Editing a minibinder against a Uma2 family endonuclease

The target was a Uma2 family endonuclease from the Terrabacteria group, possibly a single domain of it: MEYRGSGNDRHPFDQATAGGSVVSSWPGARSMARGKLVLTYQDYLQMPDDRNRREILGGDLYVTPAPSPLHQRVLANLAEVLNQWVRARAIGKVFPSPIDVILSQVDVVQPDLAYVSADRLQIVTGTGIQGAPDLVIEVLSPSTARLDRGHKMETYARFGVQEYWLIDPDDRVAEQHVLENQVFRLAARATGNQSLTCALLAGLIVDLSTVWE

The starting binder was a helical miniprotein of 64 residues: MNIKKMTDDEVMDVVVEAFNYGSDLTLDQIEELFERAEEIKDEKARKKAIANLKYIYNRELDAQ

Co-folded model of the target and the binder:
């Protein structure tokens, strides 16, 4: 199912899950015309608390293994740069994974890094981020790259994430995508020891030579 | 296996194992597990079984 940009149109099961309790039971064998069942945030809360990342995109569950040490080192370096910048200017907050970002009852994600601007911090609750962060950063791995470049990118765009970075530690490539007309446009690509700037955070310069190690 | 005669704990064991490690359960058996899981008395266990069974069902359906 593709989001077409018009109003309130959601997957039929999505609308039946308002409040969560409406679909506490499955519809029975006769009404299961052998089509896929929609998983919701309430189902997500029942998943194992293990080292796997679990995400729901359009009602489908995606399971990813725990990240590598390289992935985590790159993430830590990025988080340090962004968090220091953002804190020094009191312009919002940076959140590294694991963190739940609830975009809808059928879209629940765990981005590697999220930034929420100061005037939008009301979406940050004790249970997670209840809405689209302003910036999302995903550090790619072989197991996640297709999802991060495909369905997740489309989902982030649909819910209004303004800027999306894809960081490839294996190829040492950083891509800046900026939201335009509900679709991400590749605004910049930096490689190796080049620097990347952020459209949302004017004046921020990320020296990638400090990120890859 | 006779799913209708399983205890609540036996249902939970089957569902959790299938969720974590895969299974050779058929779609018919998964549907029967759904019906039995609705009868689980403990609300937390019932919700967990149903959520896990949704995933197990979708995984088996995709394999068809």
């Amino acid at each position: 199912m593709e989001y077409r940009g018009s109003g309130n149109d959601r997957h039929p099961f999505d609308q039946a899950t308002a409040g969560g309790s409406v679909v506490s039971s499955w519809p029975g064998a006769r009404s299961m015309a052998r089509g896929k069942l929609v998983l919701t945030y309430q189902d997500y809360l029942q998943m194992p608390d293990d080292r796997n990342r679990r995400e729901i995109l359009g009602g489908d569950l995606y399971v990813t293994p725990a990240p590598s040490p390289l992935h985590q080192r790159v993430l830590a370096n990025l988080a340090e740069v962004l968090n220091q910048w953002v804190r020094a200017r009191a312009i919002g907050k940076v959140f590294p994974s694991p963190i739940d970002v609830i975009l809808s009852q059928v879209d629940v994600v765990q981005p590697d890094l999220a930034y929420v601007s100061a005037d939008r911090l009301q979406i940050v609750t004790g249970t997670g981020i209840q809405g689209a962060p302003d910036l999302v950063i995903e550090v790619l791995s072989p197991s996640t790259a297709r999802l991060d470049r495909g369905h997740k990118m489309e989902t982030y765009a649909r819910f209004g994430v303004q800027e999306y970075w894809l960081i490839d530690p294996d190829d040492r490539v950083a891509e800046q995508h900026v939201l335009e007309n509900q679709v991400f446009r590749l605004a910049a690509r930096a490689t190796g020891n080049q620097s990347l700037t952020c459209a949302l955070l004017a004046g921020l310069i990320v020296d990638l030579s400090t990120v890859w190690e | 296996m006779n799913i209708k005669k399983m205890t609540d704990d036996e249902v939970m064991d089957v569902v959790v194992e299938a969720f974590n490690y895969g299974s050779d359960l058929t779609l018919d058996q998964i549907e029967e597990l759904f019906e039995r899981a609705e009868e689980i008395k403990d609300e937390k266990a019932r919700k967990k079984a149903i959520a896990n069974l949704k995933y197990i069902y979708n995984r088996e359906l995709d394999a068809q």

The site was made largely of target loops, from Trp26 through Arg34 to Leu39, together with helical Asp43 and Gln46, nearby Met47 and Pro48, and Leu61 on a strand. The binder's third helix lay along much of this surface, its second helix faced Trp26 and Arg34, and its first reached Met47 and Pro48. All structures and binding effects below were computed, not measured.

Step 1 was Ala51Arg, in the binder's third helix, where the alanine sat against target Asp43 and Gln46. Relative to the starting design, predicted binding deteriorated sharply. The arginine variant could not be placed on the target with confidence, so its contacts were unknown. Although arginine could in principle pair with Asp43, this close approach probably left too little room for it. The starting design remained the current lead.

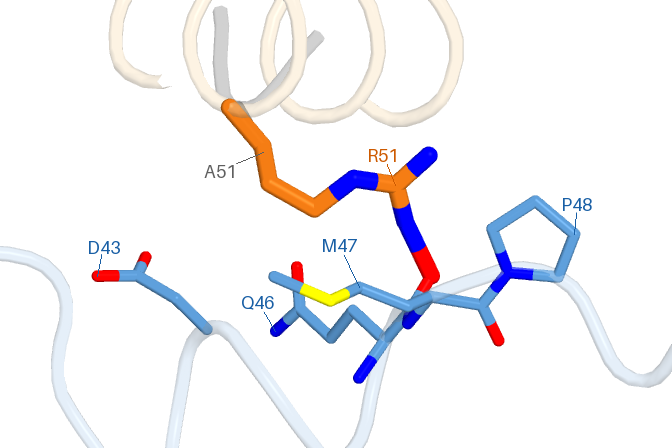
Ala51Arg near target Asp43 and Gln46, with the old side chain gray, the new one orange and target residues blue. Here and below, any dashes link polar atoms that lie close in one sampled model; the text counts only contacts that most of the models share.

Step 2 was Phe19Ser, in the first helix, removing a ring that rested on target Met47 and Pro48. What this edit did, basically, was boost predicted binding. The serine only grazed Pro48, but binder Asn20 now met that proline, Asn52 hydrogen-bonded to the backbone of target Gln46, and Tyr55 reached target Val63. The gain seemed to come from neighbours settling differently in this version of the binder, more than from serine itself. Ser19 was carried forward.

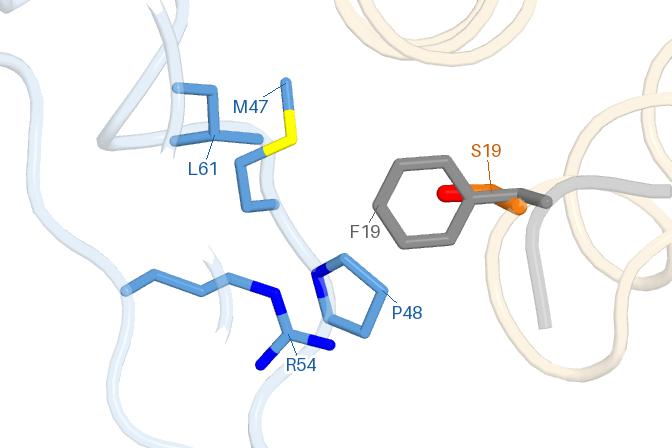
Phe19Ser beside target Met47 and Pro48.

Step 3 was Lys48Arg, at a third-helix position that only brushed target Gln46. The modelled interface afterwards was plausibly as stable as before. Arginine leaned more fully on Gln46, while binder Leu61 lost touch with target Arg34. The charge was conserved, and the small changes in contact may have cancelled. Lys48 stayed.

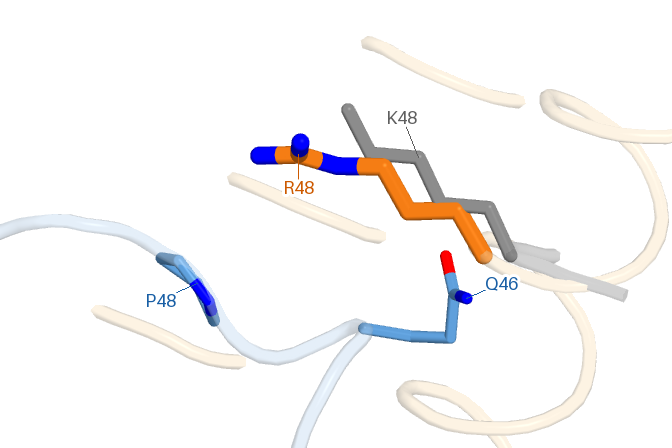
Lys48Arg beside target Gln46 and Pro48.

Step 4 was Tyr55Val, also in the third helix, where the ring lay against target Leu61 and Val63. Relative to the current lead, predicted binding was essentially unchanged. Valine kept Leu61 and met Leu39 in place of Val63. This greasy patch apparently accepted a smaller hydrophobic side chain, though with no benefit, and Tyr55 stayed.

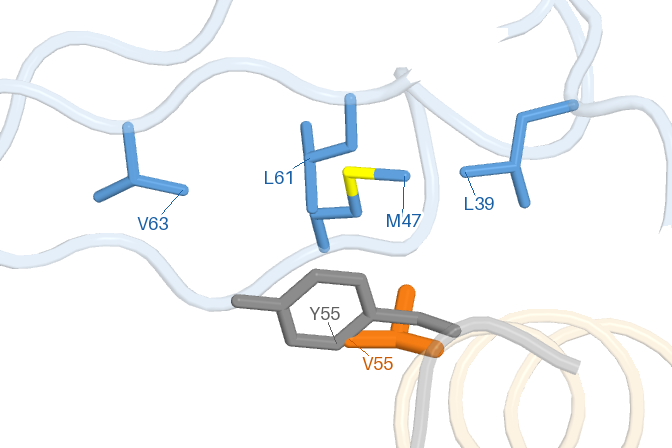
Tyr55Val among target Leu39, Met47, Leu61 and Val63.

Step 5 was Asn20Glu, in the first helix, where the asparagine touched target Pro48. The computed effect was a boost to binding. Glutamate kept the proline contact but brought its negative charge close to target Asp50, and binder Glu31 lost a contact with target Ala29. Neither change would normally help, so the contacts did not explain the gain. Glu20 joined Ser19 in the current lead.

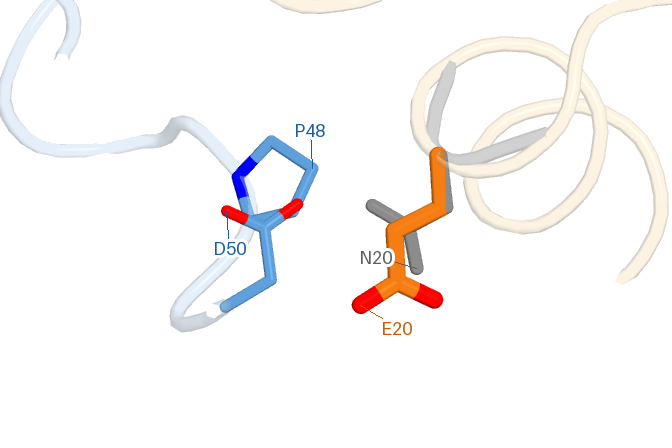
Asn20Glu near target Pro48 and Asp50, with the old binder laid onto the new pose.

Step 6 was Asn52Tyr, replacing the third-helix side chain that hydrogen-bonded to the backbone of target Gln46. The resulting interface was predicted to be less stable. Tyrosine lay against target Met47 and Pro48, but the hydrogen bond was gone, as were the contacts of binder Glu20 with Pro48, Lys48 with Gln46 and Tyr57 with target Met32. With these neighbours, the ring probably displaced more than it supplied. The edit was set aside.

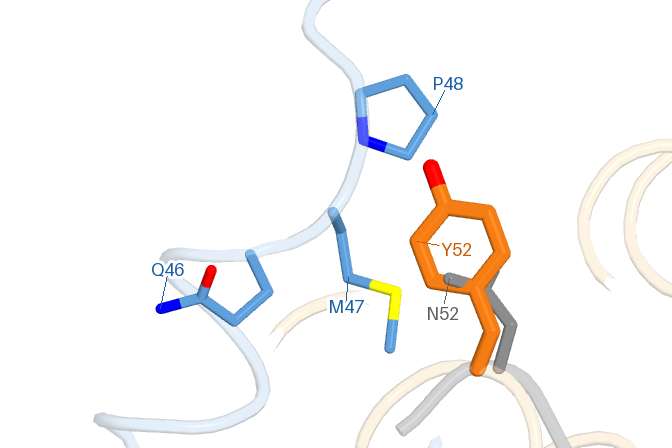
Asn52Tyr beside target Gln46, Met47 and Pro48.

Step 7 combined Glu31Gln, Lys47Gln and Ile50Phe. Binder Glu31, in the second helix, touched target Met32 and formed a salt bridge with Arg34. In the third helix, Lys47 skimmed target Gln46 and Ile50 skimmed Trp26. Against the current lead, modelled binding held about level. Gln31 kept Met32 but gave up the salt bridge, Gln47 met target Val23 and Ser24, and Phe50 rested on Ser25 and Trp26. New packing may have offset the lost charge pair, but the separate effects could not be told apart. None of these edits was kept.

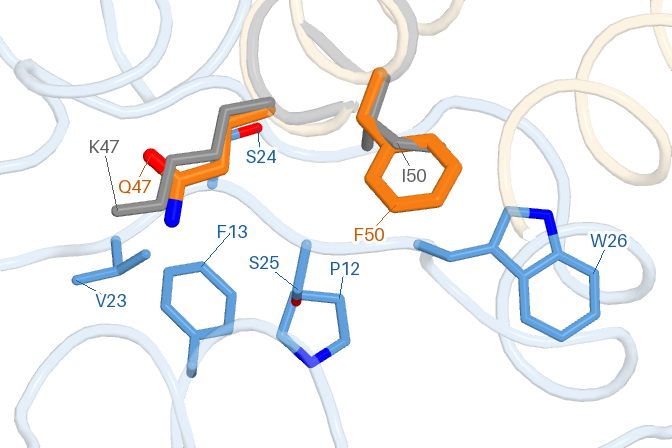
Ile50Phe and Lys47Gln near target Val23, Ser24, Ser25 and Trp26.

Step 8 was Glu39Asp, at a second-helix position with no lasting contact with the target. What it did was leave predicted binding much as it was. Aspartate made no regular contact either, although binder Tyr57 came away from target Met32. Shortening an acid that lay outside the interface presumably mattered little, and Glu39 stayed.

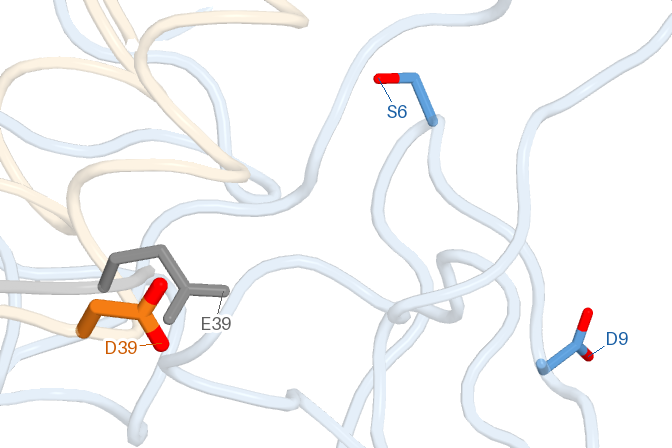
Glu39Asp with target Ser6 and Asp9.

Step 9 was Tyr57Phe, taking the hydroxyl off a third-helix ring that touched target Met32 and Leu37. The computed interface was plausibly as stable as before. Phenylalanine kept Leu37 and traded Met32 for Trp26 and Arg34. Either aromatic ring seemed able to cover this loop, which suggested that the hydroxyl contributed little. Tyr57 stayed.

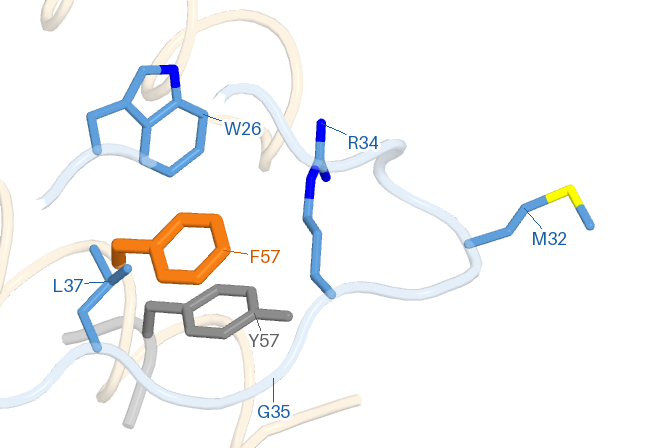
Tyr57Phe among target Trp26, Met32, Arg34 and Leu37.

Step 10 combined Glu20Val, Leu27Gln and Ala51Tyr, one in each helix. Binder Glu20 had touched target Pro48 near Asp50, Leu27 had lain against Arg34, and Ala51 against Asp43 and Gln46. Compared with the current lead, predicted binding deteriorated greatly. The binder moved on the target: Val20 lost regular contact, Gln27 only brushed Met32, and Tyr51 pressed against Asp43, Gln46 and Met47. Binder Ile30 and Glu31 picked up target Met32 and Ala29, respectively, but Lys48 and Asn52 let go of Gln46, and Tyr55 of Val63. Bulk at position 51 was a reasonable suspect given step 1, though the other edits could have shared the blame. The set was dropped.

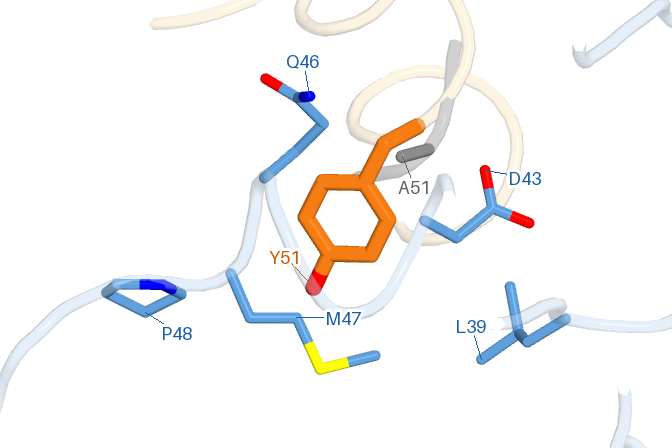
Ala51Tyr beside target Asp43, Gln46 and Met47.

Step 11 combined Glu31Leu, Ile50Phe and Tyr55Leu. In the current lead, Glu31 met target Met32 and paired with Arg34, Ile50 grazed Trp26, and Tyr55 covered Met47, Leu61 and Val63. Together the edits reduced expected binding by a wide margin. The binder was repositioned, with Leu31 on Met32, Phe50 on Trp26, and Leu55 on Leu39 and Met47, away from the target's strand residues. Binder Lys48 also left Gln46, and Glu20 drew away from Asp50. Step 7 had tolerated both Phe50 and loss of the salt bridge, and step 4 a smaller residue at 55, so the trouble may have lain in the leucines specifically or in the combination. Nothing was carried forward.

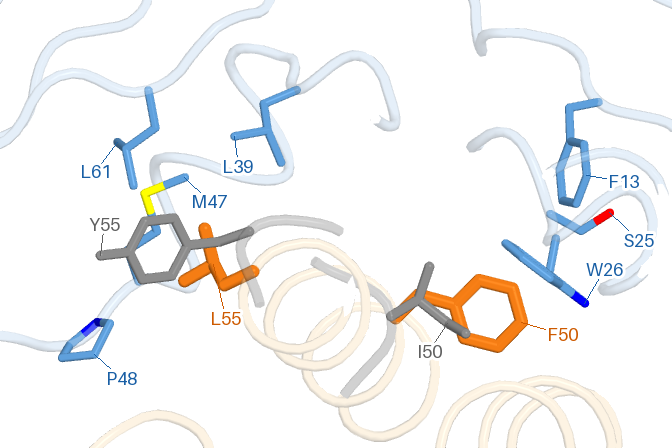
Tyr55Leu and Ile50Phe with target Trp26, Leu39, Met47 and Leu61.

Step 12 combined Ser19Phe, Phe34Leu and Asn52Tyr. Binder Ser19 had only glancing contact with target Pro48, Phe34 in the second helix lay against Trp26 and Leu37, and Asn52 bonded to the Gln46 backbone. The modelled interface afterwards was plausibly more stable. In an altered placement, Phe19 again covered Met47 and Pro48, Tyr52 rested on Pro48, and Leu34 kept only Trp26. Binder Lys47 took over from Lys48 at Gln46, while Glu20 left both Pro48 and the like charge of Asp50. Phe19 had earlier been bettered by serine, and Tyr52 alone had been unfavorable, so their value appeared to depend on context. The smaller Leu34 may have let the binder seat both rings, but no variant isolated it. All three edits entered the current lead.

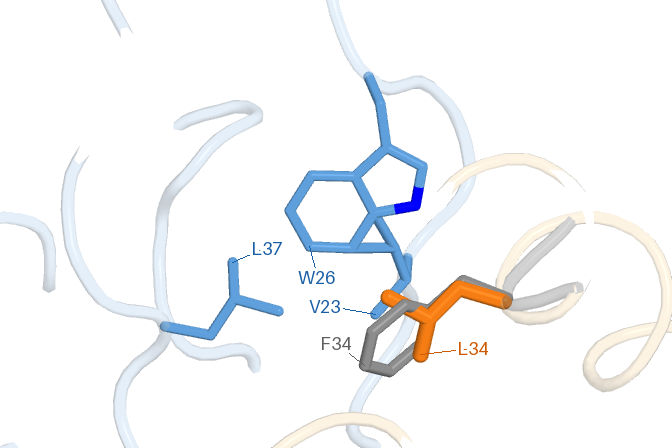
Phe34Leu near target Val23, Trp26 and Leu37, with the old binder laid onto the new pose.

Step 13 was Lys47Ser, shortening a third-helix side chain that now lay along target Gln42 and Gln46. Relative to the current lead, computed binding barely moved. Serine kept Gln46 but not Gln42, and binder Glu31 lost contact with target Trp26. The lysine's length and charge seemed dispensable, in keeping with the glutamine tolerated in step 7. Lys47 stayed.

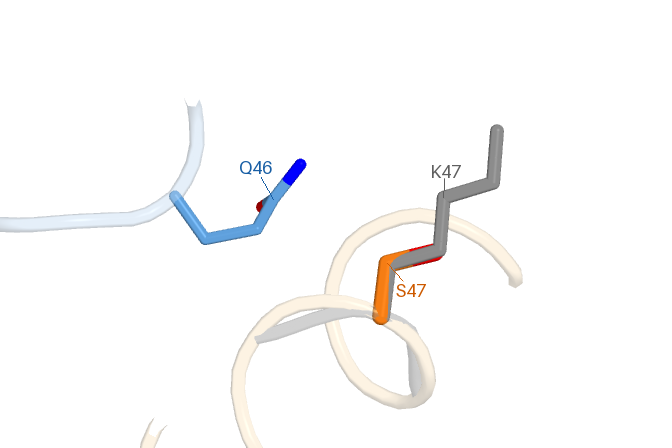
Lys47Ser beside target Gln46, with the old binder laid onto the new pose.

Step 14 was Glu38Tyr, in the second helix, where the glutamate touched target Val22. The edit basically left predicted binding as it was. The binder sat somewhat differently, and tyrosine lay against target Pro12 and hydrogen-bonded to its backbone. This was probably an exchange of one peripheral contact for another of similar worth, and Glu38 stayed.

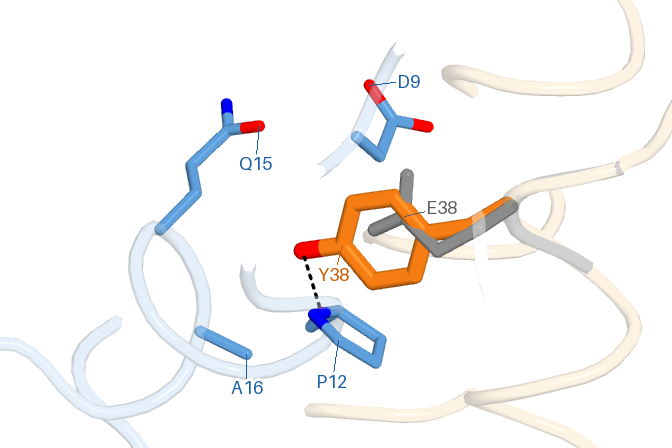
Glu38Tyr near target Pro12, Gln15 and Ala16, with the old binder laid onto the new pose.

Step 15 was Tyr55Gln, at the binder ring resting on target Leu61 and Val63. The modelled interface was plausibly less stable as a result. The binder shifted, glutamine touched Leu39 and Leu61, and binder Phe19 lost target Met47. Valine had reached the same leucines without penalty in an earlier lead, so a polar amide likely suited this hydrophobic patch poorly. Tyr55 stayed.

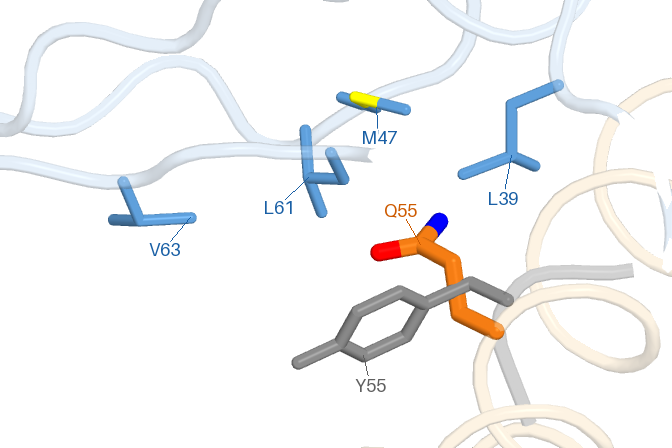
Tyr55Gln among target Leu39, Met47, Leu61 and Val63.

The best design overall came from step 12. It differed from the start by Asn20Glu, Phe34Leu and Asn52Tyr, position 19 having returned to phenylalanine. It was predicted to bind far better than the start, with a confidently modelled interface: MNIKKMTDDEVMDVVVEAFEYGSDLTLDQIEELLERAEEIKDEKARKKAIAYLKYIYNRELDAQ

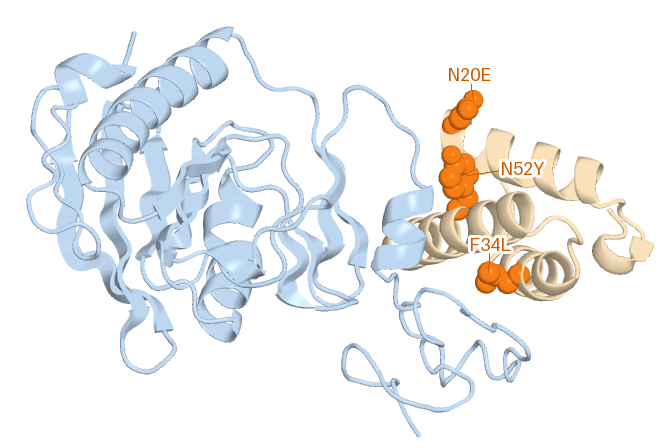
The final complex, with the target pale blue, the binder pale orange and side chains that differ from the start as orange spheres.

The predictions favored a binder anchored by its third helix. Binder Lys54 paired with target Asp43 and bonded to the Val38 backbone, Asn58 bonded to the Leu37 backbone, Leu61 lay against Gly35 and Lys36, and Asp62 paired with Lys36 despite the nearby like charge of target Asp60. From the second helix, Asp28 paired with target Arg30 and Arg34, and Glu31 with Arg34. Of these positions only 31 was edited, and glutamine was tolerated there in one combination, so their importance was inferred mainly from the models.

Around that core, the predictions favored a small residue at binder position 51, tyrosine or valine at 55 against target Leu61, and an aromatic ring at 57 over Leu37. Phe19 and Tyr52 on the target's Met47 and Pro48 patch were favored as a set with Leu34 against Trp26, in a binder carrying Glu20, whose earlier benefit went unexplained. Positions 38, 39, 47 and 48 accepted the changes tried. The computed results argued against bulk at 51, a polar amide at 55, the step 11 combination of leucines at 31 and 55 with Phe50, and adding Tyr52 without its accompanying edits.